# A nanobody against a Mammaliicoccus lasso peptide biosynthesis protein

A phenylalanine on one of the target's strands meets more side chains of the starting nanobody than any other residue of the site. The target is a lasso peptide biosynthesis protein from Mammaliicoccus. All structures and effects on binding here are computed predictions, not measurements.

Target sequence: MKILYKLIITLAYYFVDYLLKKHTVNQTIDIVNKNKIRPFKNTDKYIEALEETAYKFEKKDMVCLHKALATFLLIKNKEQLTFNIGLSKYNFESHSWITENGLVITDNHEYVKDKYIVIKEVHH

Starting nanobody: QLQLVESGGGLVQAGGSMRLSCAASGSFDSYIDGWHRQAPGKQRELVAAIAEDDTVYDDSVKGRFTISRDNTKNTVYLQMNSLKVEDTAVYYCARANLRRGGRQYWGQGTQVTVSS

Modelled complex:
């Protein structure tokens, strides 16, 4: 099961990367948000597979944006799921993440909340 | 390689207006553009940022400053109205490339001095 999770997440990374090459970031968010088929719930299995997949893609310059968009594409939620883009207040470092009912699920929640201000939100 | 060049800074009286410009050369692959400032003895802080149609402002400048972007000129602007002495700082433009791990690019800064 974990291998299947990682395979699907890997395919989502490549699909998101393709969209980002063909479209603007905002267009890609809209395309991903319109997806009707979402095979996963937010679970420890999904999060573990996501983190392992994200690690291998860091070398390919597929980082926080890909991780957040892949999760936004794949998670079927019963709580409010939100795609976020933020900026660090003290430098111009940008970051992207997913929240479910206000909790960051793609990163350490306290780290993200302390460091970034939100510039863009998109809800499922 | 991306280079950012600020212009438009200088001396202005309180209540006055000033427009800063930030032109980029080279590859244009940023999503978020913005301005930071650093006043004497203070940390550098965000003033304003723009991501396509979305903007954010520091509370101290909200209603007085306007950020805008002209994609045909690859230039970002900061219109500063109703200037106060506390707006005195070095202003830095910055750009972030979300697609490349949030890589950021900075200009060299331009001095804005508001006299009473």
């Amino acid at each position: 099961m974990k291998i299947l999770y990682k395979l699907i997440i890997t395919l989502a990374y490549y699909f998101v990367d393709y969209l980002l090459k063909k479209h603007t970031v905002n267009q890609t968010i809209d395309i991903v948000n319109k997806n009707k088929i979402r095979p996963f719930k937010n679970t420890d299995k999904y999060i573990e597979a996501l983190e392992e997949t994200a690690y291998k893609f860091e070398k390919k310059d597929m980082v926080c944006l890909h991780k957040a968009l892949a999760t936004f594409l794949l998670i079927k939620n019963k709580e409010q799921l939100t795609f976020n883009i933020g900026l660090s207040k003290y430098n111009f470092e940008s970051h992207s993440w997913i929240t479910e009912n206000g909790l960051v699920i793609t990163d350490n929640h306290e780290y993200v909340k302390d460091k970034y201000i939100v510039i863009k939100e998109v809800h499922h | 390689q991306l280079q950012l060049v600020e212009s438009g800074g200088g001396l202005v009286q309180a209540g006055g207006s000033m427009r800063l410009s930030c032109a980029a050369s080279g590859s244009f692959d940023s999503y978020i553009d913005g301005w930071h400032r650093q006043a004497p003895g203070k940390q550098r802080e965000l003033v304003a940022a723009i991501a396509e149609d979305d903007t954010v402002y520091d509370d101290s400048v909200k209603g007085r400053f306007t950020i805008s972007r002209d994609n045909t000129k690859n230039t970002v602007y900061l219109q500063m109205n109703s200037l106060k002495v506390e707006d005195t700082a070095v202003y830095y433009c910055a750009r972030a490339n979300l697609r490349r791990g949030g890589r950021q690019y900075w200009g060299q800064g331009t001095q804005v001095t508001v006299s009473s």

Numbering is sequential along each chain, and edits always refer to the binder. Initially, its framework, CDR1 and CDR3 surround that phenylalanine, target F92, while CDR2 reaches target N26, I119 and K120.

## The F92 strand and the CDR2 edge

Should A96I, in CDR3, be avoided?

Prediction: Not necessarily; it looks neutral. Alanine touches target F92, and isoleucine also reaches target E93 and S94. Contacts lost elsewhere, including binder I32 with target I119, may offset this. The starting design stays.

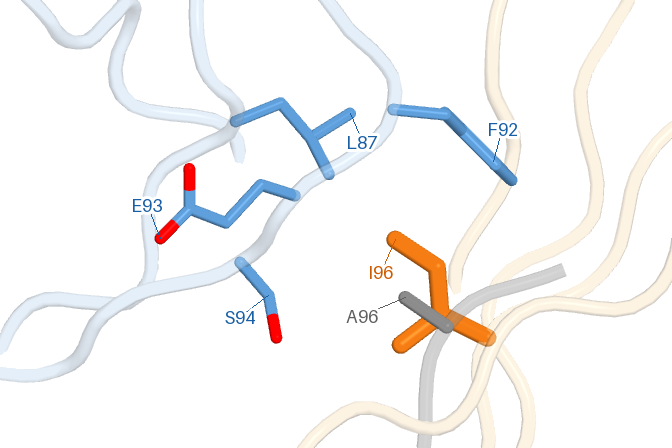
A96I beside target F92, E93 and S94, with the old side chain gray, the new one orange and target residues blue. The close-ups each come from a single predicted structure, whose polar contacts are dashed; a bond that most other predictions lack is treated as absent in the text.

Which binds more tightly, the Y31D, A49L, D54M variant or the best design so far?

Prediction: The best design so far, by a wide margin. The variant cannot be placed reliably. It gives up the CDR1 ring that rests on target V25 and I85, removes a CDR2 salt bridge to target K120, and adds bulk near target F92. Any of these could contribute.

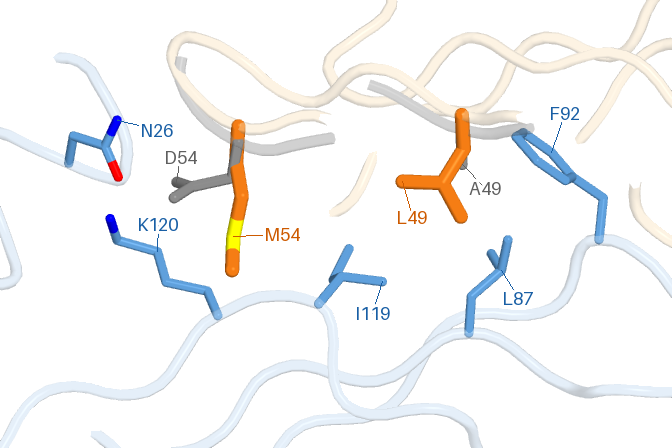
D54M and A49L near target L87, F92, I119 and K120.

A51D with A96V: a good or bad idea for binding?

Prediction: Good; modelled affinity rises greatly, and both edits are carried forward. Binder V96 keeps target F92 and adds target S94, while D51 in CDR2 only grazes target I119, where alanine nestled. Binder S30 also gains a hydrogen bond to the backbone of target V25. Valine may fill the space better, but neither edit is tested alone.

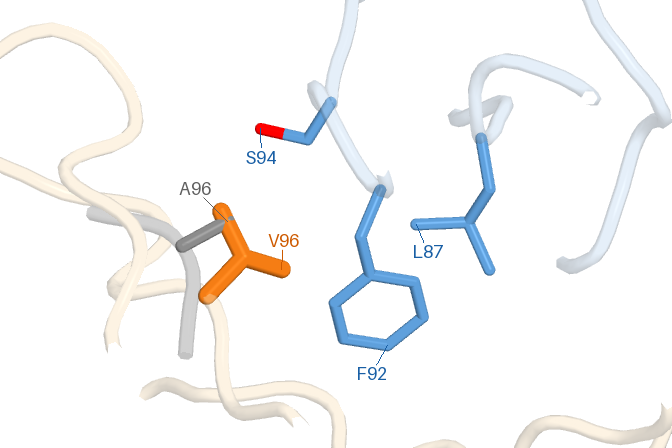
A96V beside target L87, F92 and S94.

Following D51R, D53N and G101S, how does the binder compare with the best design so far?

Prediction: It binds comparably, and the edits are dropped. Binder R51 hydrogen-bonds to target N26 but brings positive charge close to target K120, whose salt bridge with binder D53 disappears. S101 in CDR3 adds contact with target V63. Gains and losses plausibly cancel.

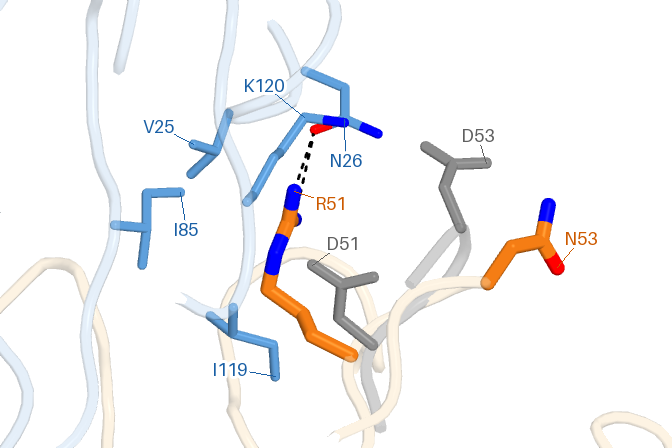
D51R and D53N near target N26, I119 and K120.

## CDR1 and its nonpolar neighbours

What happens to binding when the binder carries S30G?

Prediction: It probably weakens, so serine stays. Serine lies against target V25 and hydrogen-bonds to its backbone, whereas glycine hardly reaches it. Losing that anchor, perhaps with added loop flexibility, seems to outweigh a new salt bridge from binder D51 to target K120.

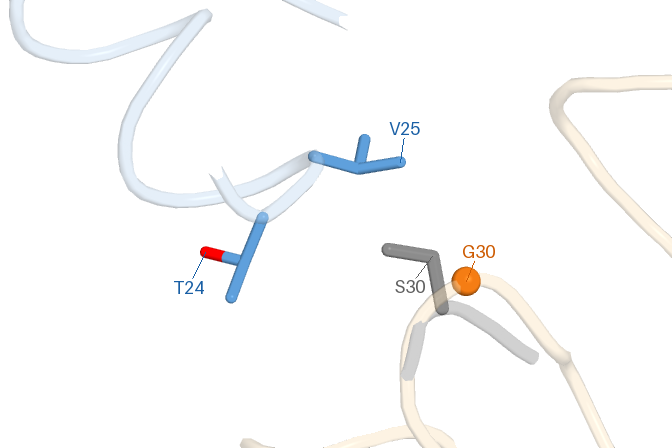
S30G beside target T24 and V25.

Should the combination I32Q, G34D and A94V be avoided?

Prediction: Yes, expected binding drops sharply, and no dependable complex emerges. Binder I32 normally covers target L87 and I119, G34 lies near target F92, and A94 in CDR3 touches that ring. Polar or charged groups may be costly to bury here, though the edits' effects cannot be separated.

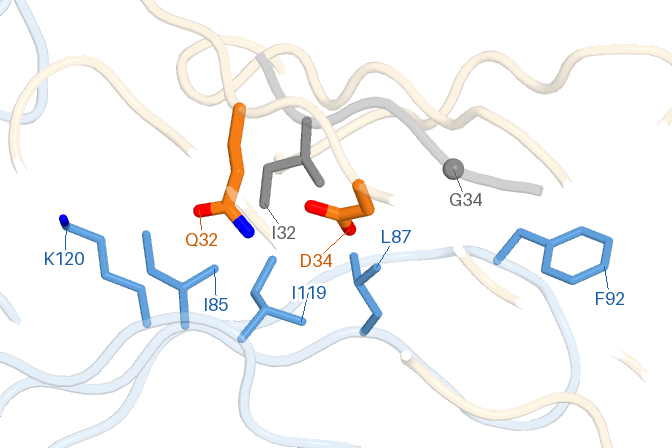
I32Q and G34D near target L87, F92 and I119.

## CDR3 between strand and helix

Compare the V96W, R100N variant with the best design so far: which binds more tightly?

Prediction: The best design so far does. Tryptophan keeps valine's partners, adds target E93 and hydrogen-bonds to target S94. Binder N100 bonds to target H66, where arginine had no lasting partner. However, binder L46, A49 and Q104 lose contacts with target K89, F92 and N91, respectively, suggesting a disturbed fit nearby.

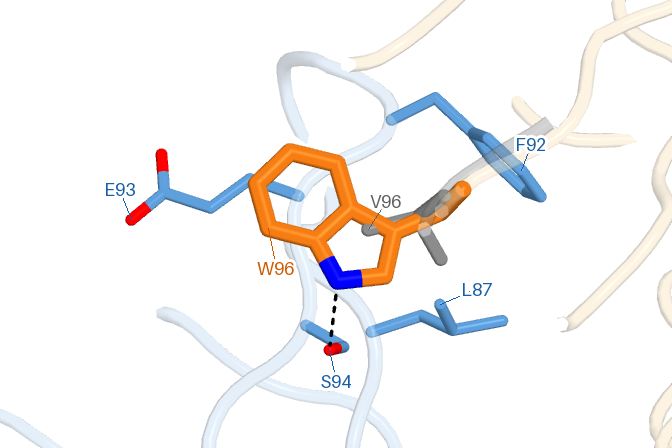
V96W beside target F92, E93 and S94.

Is L98F a good or bad idea for binding?

Prediction: Bad; computed binding falls steeply, and leucine stays. Both side chains touch target V25 and I85, so the contacts do not explain the loss. A rigid aromatic ring may simply fit this nonpolar patch less well.

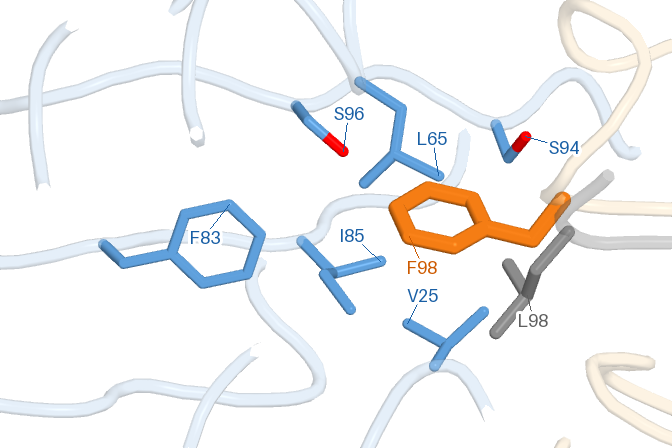
L98F among target V25, L65, F83 and I85.

Following S30M, I50F and R99I, how does binding compare with the best design so far?

Prediction: It is far weaker, and none is kept. Binder M30 spreads over target L20, T24 and V25 but lacks serine's hydrogen bond. Binder I99 loses arginine's bonds to the backbone of target L20 and H23, and F50 loses a faint contact with target I119. The missing hydrogen bonds may matter, but no single cause is isolated.

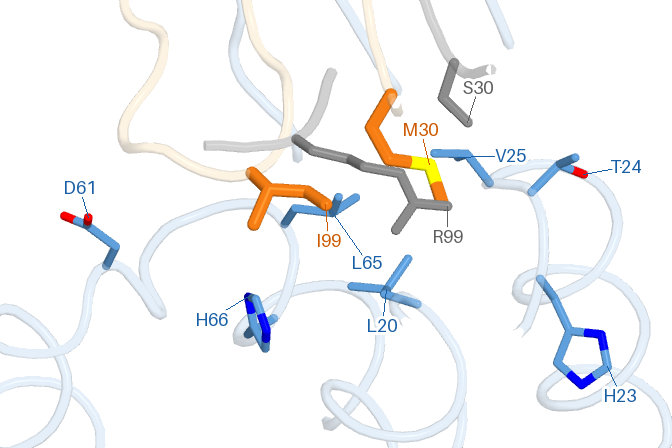
R99I and S30M near target L20, H23, T24 and V25.

What happens to binding when the binder carries G102K?

Prediction: It probably improves, and the edit is carried forward. Glycine only brushes target S94, whereas lysine lies against target E93, where its positive charge may suit the acidic neighbour. The loop also gains a salt bridge from binder R100 to target D61 and a backbone hydrogen bond between binder G101 and target S94, suggesting that CDR3 seats better overall.

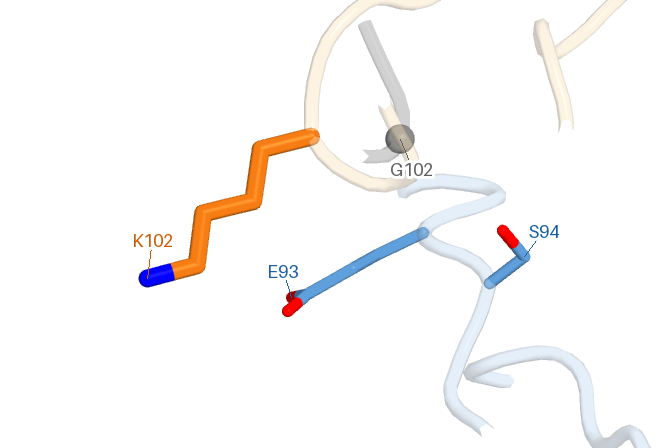
G102K beside target E93 and S94.

## The rim around target V25 and N26

Should D33M with E52D be avoided?

Prediction: Yes, modelled binding drops. Binder position 33 remains marginal to target F92. The shorter D52 keeps its hydrogen bond to target N26 but no longer rests against it. The backbone bond between binder L46 and target K89 also disappears, so the cost may extend beyond the edited positions.

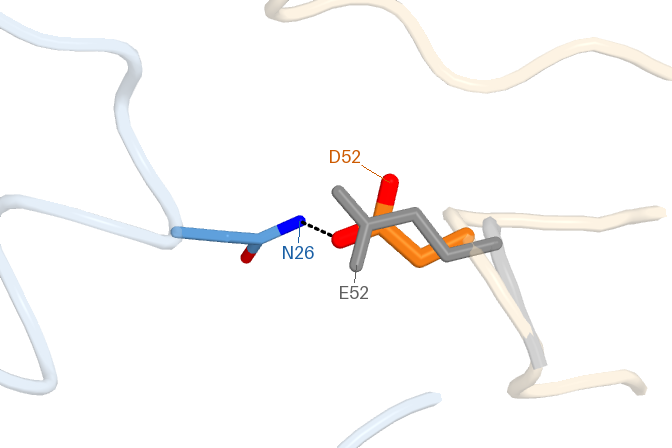
E52D beside target N26.

Which binds more tightly, the S30N, Q104V variant or the best design so far?

Prediction: Neither; they look equivalent, and the variant is set aside. Asparagine preserves the hydrogen bond to the backbone of target V25 while leaning on target T24 instead. In CDR3, valine covers target F92 and E93 as glutamine does. Retaining these interactions may explain the tie.

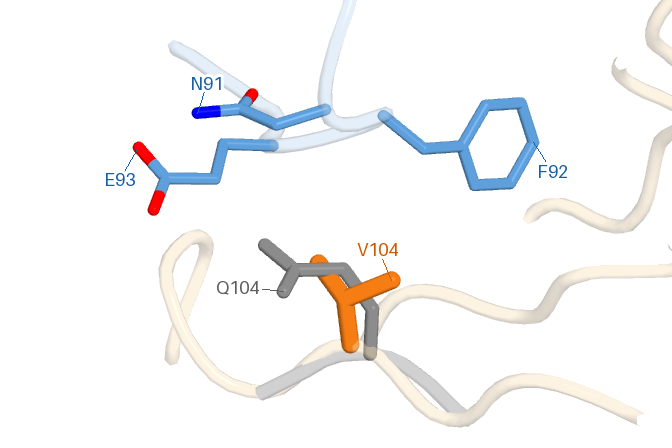
Q104V beside target N91, F92 and E93.

## CDR3 around target V63 and S94

D54S, V96F and L98F together: a good or bad idea?

Prediction: Bad; expected binding falls greatly, and the edits are discarded. Binder S54 loses the salt bridge to target K120, F96 adds target E93, and F98 shifts from target V25 to L65. The backbone bond from binder G101 to target S94 also breaks. The outcome is consistent with L98F alone, though the other edits may contribute.

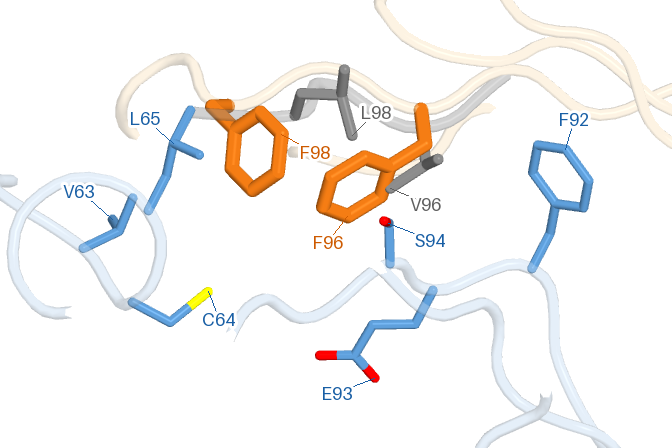
L98F and V96F near target L65, F92, E93 and S94, with the old binder laid onto the new pose.

Following R99L, G101P and Q104V, how does the binder compare with the best design so far?

Prediction: It binds better, and all three edits are carried forward. Binder L99 exchanges arginine's hydrogen bonds for nonpolar contact with target L20. Binder P101 keeps the backbone bond to target S94 and adds target V63, while V104 retains target F92 and E93. Binder D51 and D53 gain salt bridges to target K120 as R100 loses its own to target D61. Proline may stiffen the loop usefully, but credit belongs to the combination.

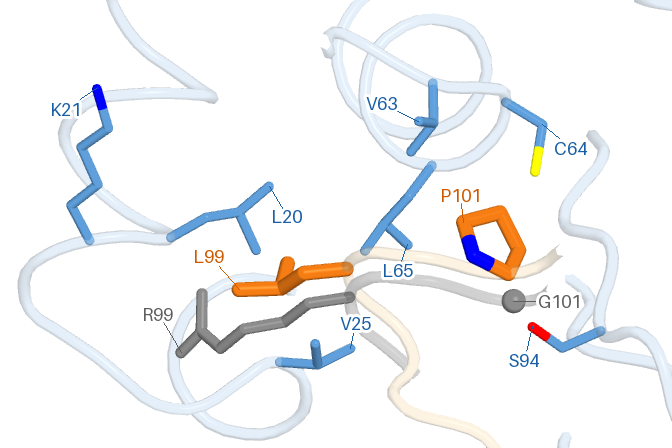
R99L and G101P near target L20, V63 and S94.

What happens to binding when the binder carries S30H and P101H?

Prediction: It probably deteriorates severely, so neither is kept. Binder H30 hydrogen-bonds to the backbone of target L20 and H23 instead of V25. Binder H101 keeps proline's contacts and adds target C64. These contacts offer no clear reason for so large a loss.

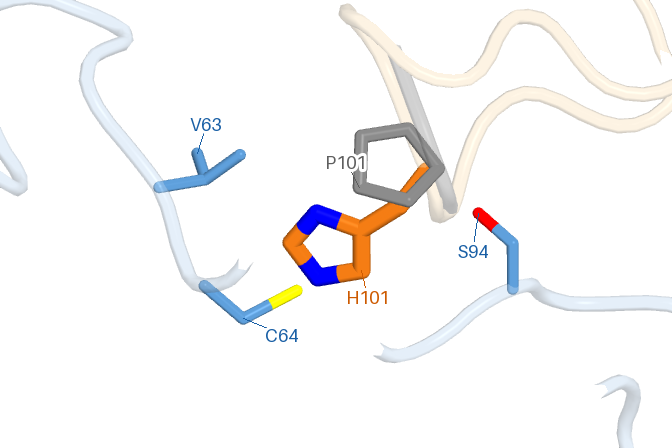
P101H beside target V63, C64 and S94.

Should the combination D33R, A49F and P101N be avoided?

Prediction: Yes, computed binding drops sharply, leaving the variant's position uncertain. Before the edits, binder A49 touches target F92 and D33 skirts it, so larger replacements could crowd the ring. Asparagine also removes the proline that rests on target V63 and S94.

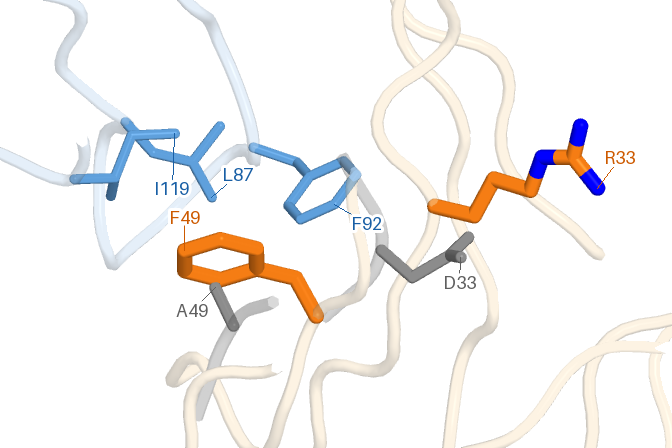
A49F and D33R near target L87, F92 and I119.

Compare the A94L, P101H variant with the best design so far: which binds more tightly?

Prediction: The best design so far does. Binder L94 still touches target F92, but framework W106 no longer does, possibly through crowding. Binder H101 gives up proline's contacts with target V63 and S94, including the backbone bond, and merely grazes target D61.

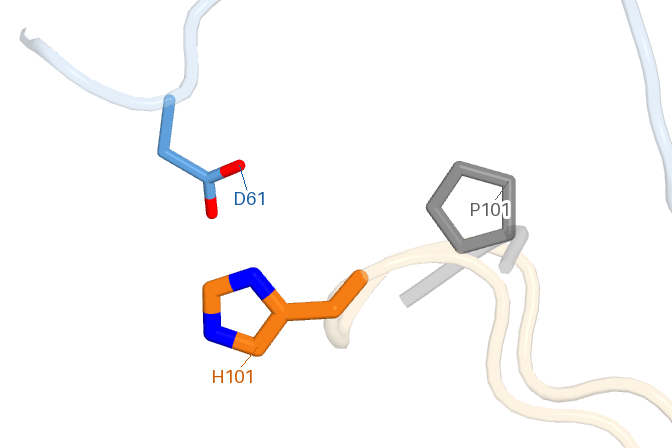
P101H near target D61, with the old binder laid onto the new pose.

## The whole interface

The best design overall carries A51D, A96V, R99L, G101P, G102K and Q104V, and is predicted to bind far better than the start, with a confidently modelled interface.

Final sequence: QLQLVESGGGLVQAGGSMRLSCAASGSFDSYIDGWHRQAPGKQRELVAAIDEDDTVYDDSVKGRFTISRDNTKNTVYLQMNSLKVEDTAVYYCARVNLLRPKRVYWGQGTQVTVSS

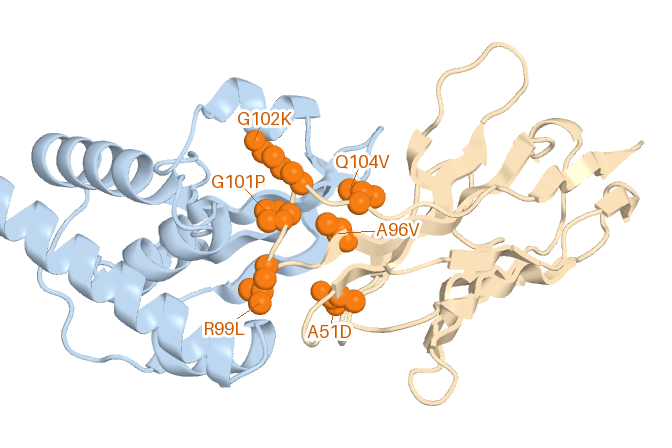
The final complex, with the target pale blue, the binder pale orange and side chains that differ from the start as orange spheres.

The predictions favor surrounding target F92 with compact nonpolar side chains: binder A49, A94, V96 and V104, supported by framework H36, L46 and W106. Aliphatic binder I32 covers target L87 and I119, L98 covers target V25 and I85, and L99 meets target L20.

Around this core, they favor a small hydrogen-bonding residue at binder position 30, proline at 101 against target V63 and S94, and lysine at 102 beside target E93. Acidic CDR2 residues pair with target K120, although binder positions 51 and 53 appear to tolerate change.

The clearest things to avoid are phenylalanine at binder position 98 and glycine at 30, each unfavorable alone. Combined edits also caution against aromatics at 96, bulk at 49 or 94, histidine at 101, and polar replacements at 32 and 34.